# Reshaping a minibinder against a WbuC-family cupin

The target was a cupin-fold metalloprotein of the WbuC family from Rhodopseudomonas. The site comprised surface loops, neighboring strands and helical segments, and the binder was a helical protein of 86 residues. All structures and binding effects described here were computed, not measured at the bench.

Target sequence: MTEMFRESGSIVELGADWLSRLKAEATASPLGRCRVCVHVDDAAMVQEMILALRQDVLFRPHRHPNKTESFHLIEGALDIVVFDAGGTPLRKVELAAIGGGKSFYYRLNESLYHAILPRTPLVVFHETTTGPFSKTDADFADWAPQQPNELREFLENAMTRAATR

Starting binder: SDEELRRLVEEVKEISPRLLEAIYEWQRVNPYSSDDEDAVAAAVAATVEAAASSSDDDEADAEEARRLAREHEELLRRLIRMMLRR

Backbone model:
């Protein structure tokens, strides 16, 4: 099983076979996720990937001091909660693929703490971030639990307290 | 490589399925973690703590998880490092 693929070249096209492959790999993976990166390498100024996540995958609260990001939902539903610096929930964003009765697009133009909760057994989305890539570009919130069961409870609580639009 | 990752997973699984599952659980909620050696060490420590403090802990099981983690620390670091680079 493979958590990351790369499809780079002059022209890249991803169809239904890639969608099926990402979902199958995410389902089988013990990590519950799989992505295909379509940018050439970590030095690219625009980083782009298609991700499939299982529902038991969470992204703990983090921020990117010098990056922006966006998500386009392809399949399923995904919630995002945005926090202030001290861990108070500011906003929740409910996303679903087109036809799911929710927004299909999310962009964060500021360095705010945020976390991600899949709401369907699988979710597939396109992520774009500014490059170059460095693993040291994430600043993890020290006010959030790191243990999976505590983190899920914390995030679900934050979702009930966060403002909607 | 995928083959090397499979070998490391099987090695850790044979030593302790409990430690392997704790590694997977930690990774599922920490996808942006750095792969520098300080971050790897922190991930190992958090994983060992999680494995030792499961909800149905027998004190002997918790001590065994810590003992196995100390005995096989380099193997755990290699697995976690490889997973963080993906």
């Amino acid at each position: 099983m493979t958590e990351m693929f790369r499809e780079s070249g002059s022209i890249v096209e991803l169809g239904a076979d890639w969608l099926s492959r990402l979902k199958a790999e995410a389902t089988a993976s013990p990590l519950g996720r799989c992505r295909v990166c379509v940018h050439v390498d970590d030095a690219a100024m625009v980083q782009e990937m298609i991700l499939a996540l299982r529902q038991d995958v969470l992204f703990r609260p983090h921020r990117h001091p010098n990056k922006t990001e966006s998500f386009h939902l392809i399949e399923g539903a995904l919630d995002i909660v945005v926090f202030d610096a001290g861990g108070t929930p500011l906003r929740k964003v409910e996303l679903a693929a087109i036809g799911g009765g929710k927004s299909f697009y999310y962009r964060l133009n500021e360095s705010l703490y945020h976390a991600i909760l899949p709401r369907t057994p699988l979710v597939v989305f396109h992520e774009t971030t500014t490059g170059p890539f460095s693993k040291t570009d994430a600043d993890f919130a020290d006010w959030a639990p790191q243990q999976p069961n505590e983190l899920r409870e914390f995030l679900e609580n934050a979702m009930t307290r966060a403002a909607t639009r | 490589s995928d083959e090397e990752l499979r070998r490391l997973v099987e090695e850790v699984k044979e030593i302790s399925p409990r430690l392997l599952e704790a590694i997977y659980e930690w990774q599922r909620v920490n996808p942006y973690s750095s792969d520098d050696e300080d971050a790897v060490a922190a991930a190992v420590a958090a994983t060992v703590e999680a494995a030792a403090s499961s909800s149905d802990d027998d004190e002997a099981d918790a001590e065994e998880a810590r003992r196995l983690a100390r005995e096989h620390e380099e193997l755990l670091r290699r697995l976690i490092r490889m997973m963080l680079r993906r």

In the starting model, the end of the binder's helix 2 and the following loop lay across target P30, L31 and D56 to R60, while its C-terminus reached target E3, R35 and K135. Each round introduced mutations into the working design, the best so far, and was judged against it.

## The end of helix 2 and the following loop

Round 1 changed Y to H at position 32 and A to T at position 39, and the calculation strongly disfavored the pair. Binder Y32 had rested against target F59, whereas A39, in helix 3, had no persistent contact. The variant could not be placed reliably. A smaller, more polar ring may suit F59 poorly, though the threonine could also have contributed.

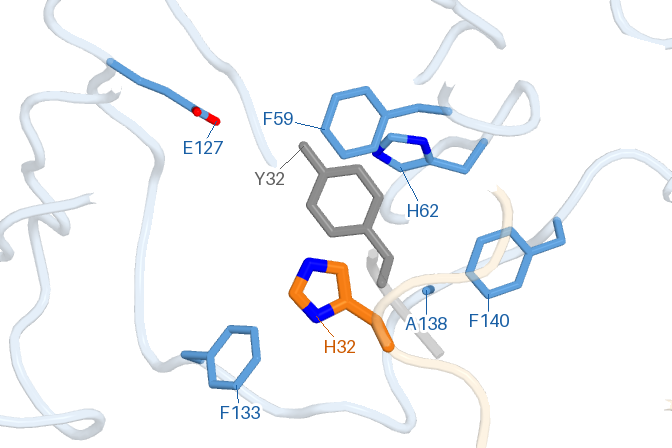
Y to H at binder position 32 near target F59, H62 and F140, with the old side chain gray, the new one orange and target residues blue. These views use one predicted model apiece and draw its polar contacts as dashes; the text follows the consensus of the predictions, so the two can differ.

In round 2, P to G at position 31 and S to F at position 34 made the modelled interface deteriorate. Binder P31 had lain against target F59, and S34 had only grazed target K135 and T136. No dependable binding mode emerged. Glycine may have loosened the loop, or phenylalanine may have crowded it.

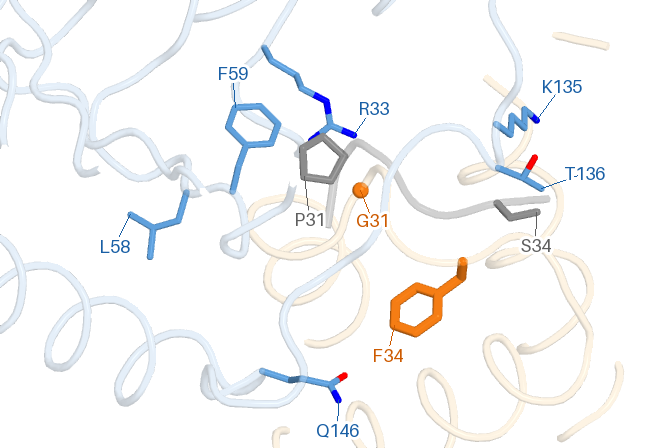
P to G at position 31 and S to F at position 34, with target F59, K135 and T136.

Round 3 changed Q to M at position 27, and predicted affinity increased. Both side chains, in helix 2, leaned on target L31, and the backbone hydrogen bond to target R33 persisted. With the same partners, the likely explanation is that a nonpolar methionine suits a leucine surface better than an amide does. M27 entered the working design.

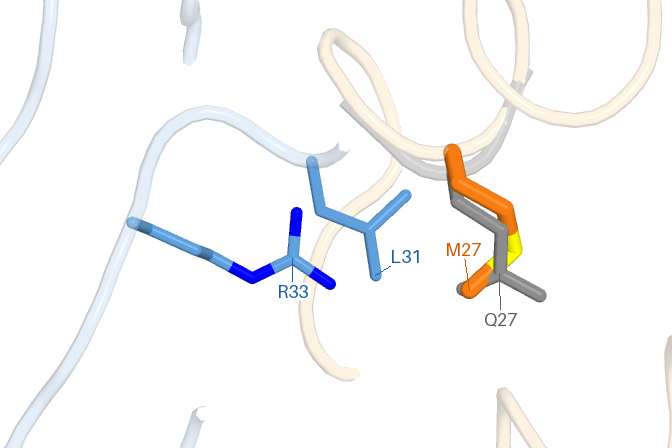
Q to M at position 27, beside target L31 and R33.

V to L at position 29, in round 4, came out behind in the prediction. The valine had nestled among target L58, P148 and L151; leucine kept L58 and P148 but touched R60 instead of L151. Binder R28 also lost its salt bridge to target D56 and its backbone hydrogen bond with L58. The longer side chain apparently displaced its neighbors, so valine stayed.

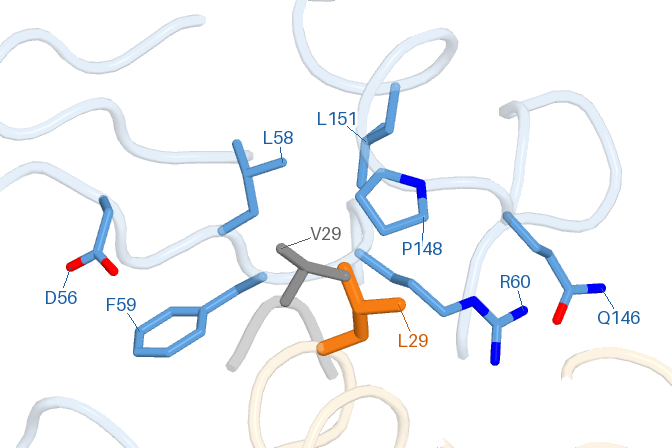
V to L at position 29, among target L58, R60, P148 and L151.

Round 5 combined V to Y at position 29 with R to K at position 86, for a large predicted loss. The valine's hydrophobic contacts and a backbone hydrogen bond from binder R86 to target R35 gave way to an uncertain placement. Tyrosine was plausibly too large where even leucine had been disfavored, but the lysine's effect was not separated.

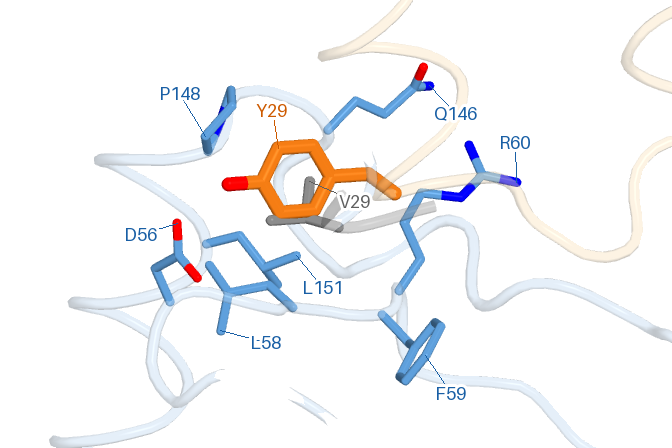
V to Y at position 29, with target L58, P148 and L151.

## Helix 3 and its neighbors

With W to M at position 26 and A to K at position 46, round 6 was heavily disfavored by the calculation. Binder W26 had only brushed target Q146, and the backbone of A46, in helix 3, had hydrogen-bonded to target Q147. The variant had no trustworthy position on the target. Such light contacts hardly explain this; the tryptophan may have supported the binder's own fold.

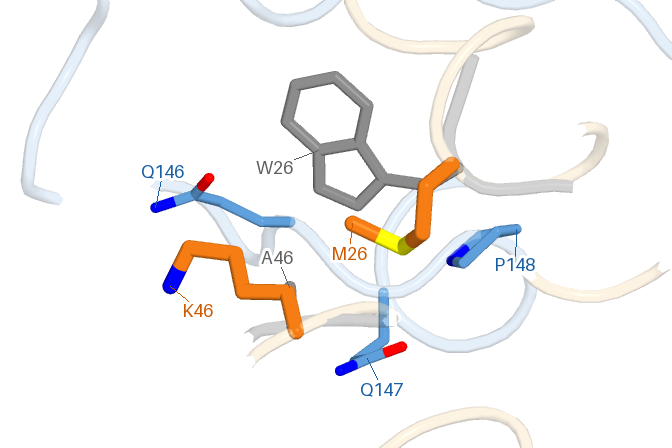
W to M at position 26 and A to K at position 46, near target Q146, Q147 and P148.

Round 7, D to S at position 36, left predicted affinity essentially unchanged. Neither residue at this loop position engaged the target consistently, so the charge seemed to matter little. The aspartate was retained.

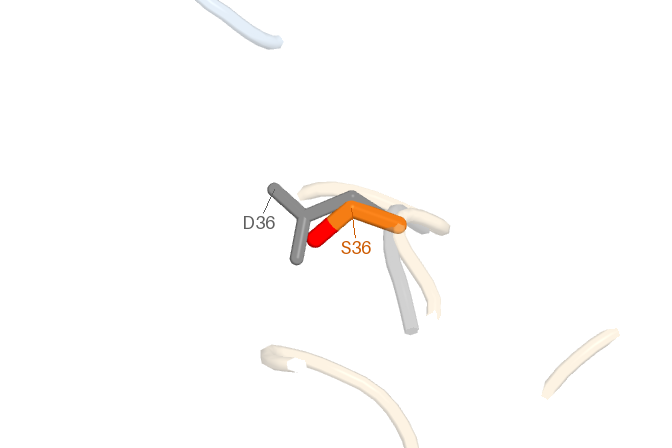
D to S at position 36, with no target residue close enough to draw.

Round 8 brought Y to E at position 32 and M to V at position 83, and predicted affinity decreased. The tyrosine had contacted target R35 and F59, whereas glutamate merely skimmed target F140. Valine in helix 4 still met target L31, as methionine had. Together with round 1, this suggested that position 32 prefers a large aromatic ring, although neither round tested it alone.

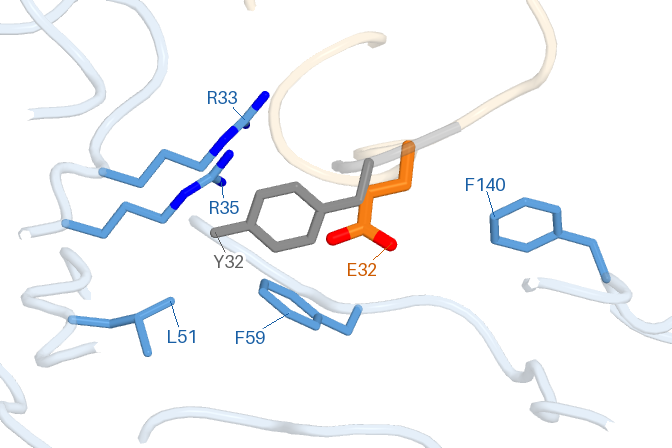
Y to E at position 32, with target R35, F59 and F140.

In round 9, N to M at position 30 and A to N at position 46 improved the modelled interface. Methionine gave up the asparagine's hydrogen bond to target R60 but still lay along that residue, reached target F140 and made a backbone hydrogen bond to target R33. Its flexible, nonpolar chain may suit both an arginine stem and an aromatic ring. At position 46, the backbone bond to target Q147 gave way to glancing contact with Q146 and Q147. Elsewhere, binder W26 settled against target R60 and P148, and binder D2 hydrogen-bonded to target T2. Both mutations were carried forward, with the credit undivided.

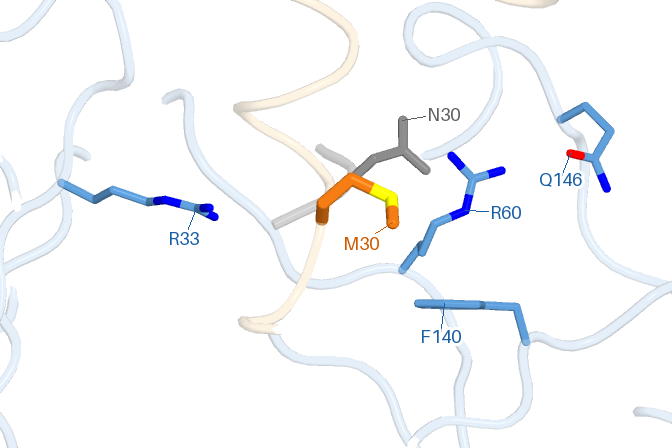
N to M at position 30, with target R33, R60 and F140.

E to A at position 25 and A to I at position 50 gave neither a clear predicted gain nor a loss in round 10. Position 25 remained at the fringe of target P148. Isoleucine made proper contact with that proline, where alanine had only grazed target Q147. However, binder W26 lost P148, and binder Y32 lost target R33 and R35, perhaps cancelling any benefit. Neither mutation was adopted.

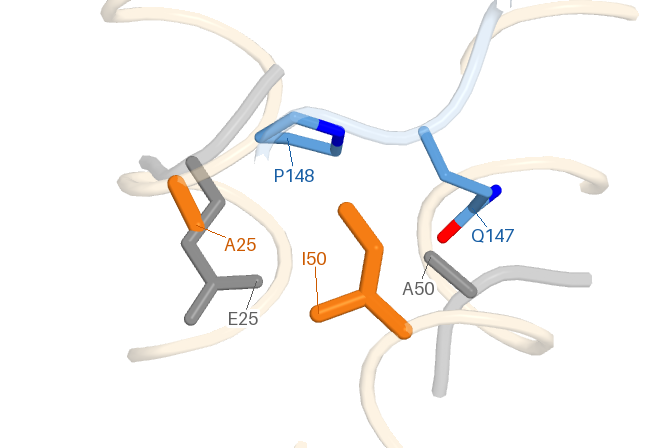
A to I at position 50 and E to A at position 25, beside target Q147 and P148.

## The central loop and the periphery

Round 11 paired P to V at position 31 with R to Y at position 86, and predicted affinity fell sharply. Proline had contacted target F59, H62 and F140; valine kept F140 and met R60 but left the other two. Tyrosine preserved the backbone bond to target R35, yet replaced the salt bridge to target E3 with simple contact. Binder V29 and M30 gained side-chain contacts but lost their backbone bonds with target R60 and R33, respectively. A rearranged loop, the missing charge or both could have been responsible.

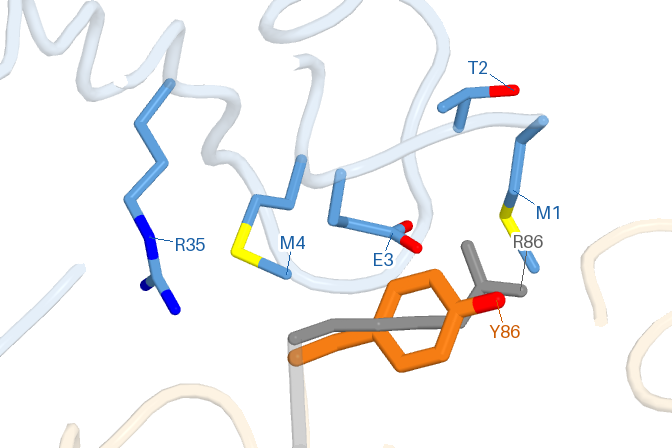
R to Y at position 86, near target M1 to M4 and R35.

For round 12, E to D at position 37, the prediction came out about level. Neither acid had a lasting target contact from this part of helix 3, and the disappearance of binder D2's hydrogen bond to target T2 had little apparent cost. The working design stayed as it was.

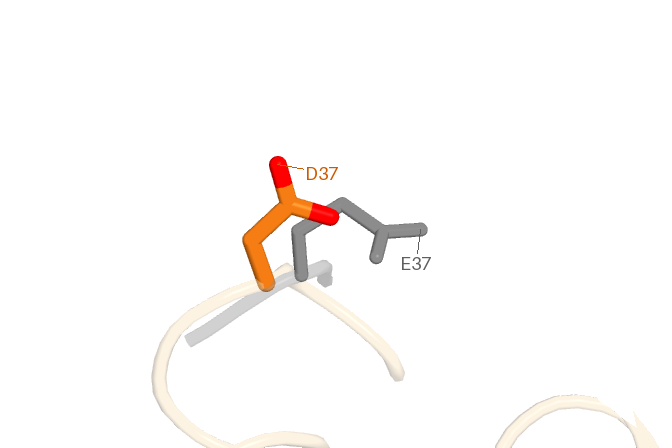
E to D at position 37, with no target residue within drawing range.

## The target's glutamine pair and D56 loop

Round 13 introduced A to N at position 42 and A to I at position 50, yielding a predicted gain. Asparagine hydrogen-bonded to target Q146 from a previously unengaged position, and isoleucine again covered target P148. Binder W26 shifted from P148 to Q146, and the backbone of binder L84 bonded to target K135. Since I50 had appeared in the neutral round 10, N42 was a tempting explanation, but neither was tested alone. Both joined the working design.

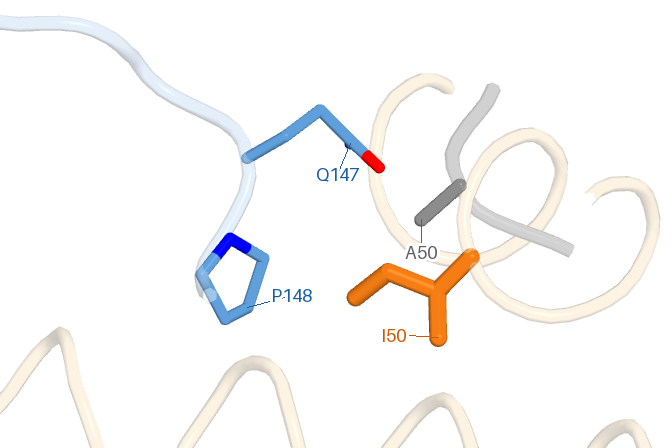
A to I at position 50, with target Q147 and P148.

N to V at position 46, in round 14, was disfavored by the calculation. In the working design, N46 had by then formed side-chain and backbone hydrogen bonds with target Q147. Valine lost these and simply rested against target Q146, while binder S34 lost contact with target K135. The glutamine seemed to prefer a polar partner, and β-branched valine is also a modest helix former. Asparagine stayed.

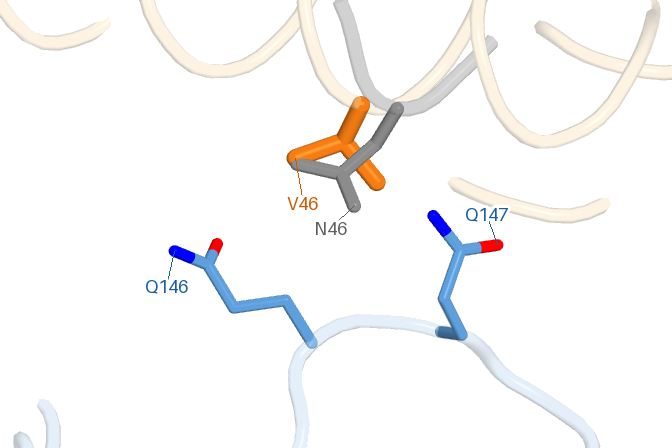
N to V at position 46, beside target Q146 and Q147.

Round 15 changed R to M at position 28 and N to A at position 46, and the modelled interface deteriorated severely. Despite the nearby positive charge of target R54, binder R28 had formed a salt bridge with target D56, bonded to the backbones of P30 and L58, and lain against L31 and V57. N46 had held target Q147. The variant's placement was unreliable. Earlier designs had docked with A46, so losing the arginine was the likelier cause, though this was not isolated.

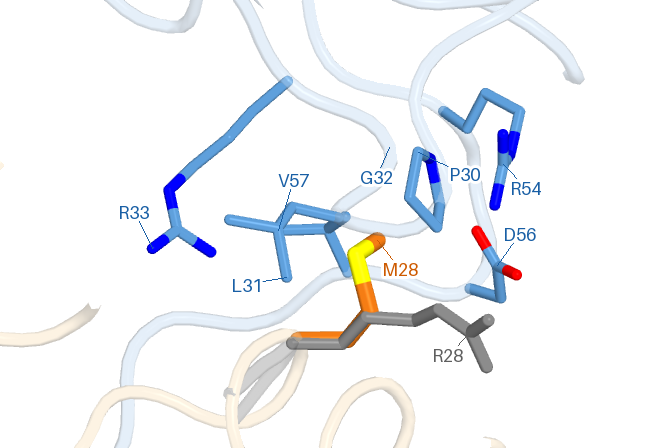
R to M at position 28, with the variant laid onto the earlier design's pose near target P30, L31, R54 and D56.

## The assembled interface

The best design was that of round 13, carrying M27, M30, N42, N46 and I50. It came out far ahead of the start in the prediction, with a confidently modelled interface.

Final binder: SDEELRRLVEEVKEISPRLLEAIYEWMRVMPYSSDDEDAVANAVANTVEIAASSSDDDEADAEEARRLAREHEELLRRLIRMMLRR

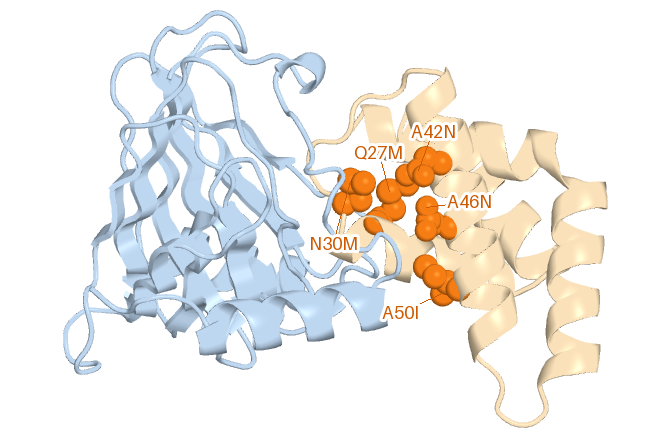
The final complex, with the target pale blue, the binder pale orange and side chains that differ from the start as orange spheres.

## What this target wants

The predictions favored an interface centered on binder positions 26 to 32. Single mutations supported methionine over glutamine at 27, against target L31, and compact valine over leucine at 29, among target L58, P148 and L151. Paired mutations more tentatively supported W26 beside target R60 and Q146, R28 for target D56, M30 across target R60 and F140, and the rings of P31 and Y32 on target F59.

On helix 3, the calculations favored a hydrogen-bonding amide over valine at 46, facing target Q147. They also favored the combination of N42 for target Q146 and hydrophobic I50 for target P148. Arginine at 86, near the target's N-terminus, seemed worth keeping, whereas the small changes at 36 and 37 made little difference. The predictions argued against extra bulk at 29, replacing the rings at 31 and 32, and removing the polar groups at 28 and 46.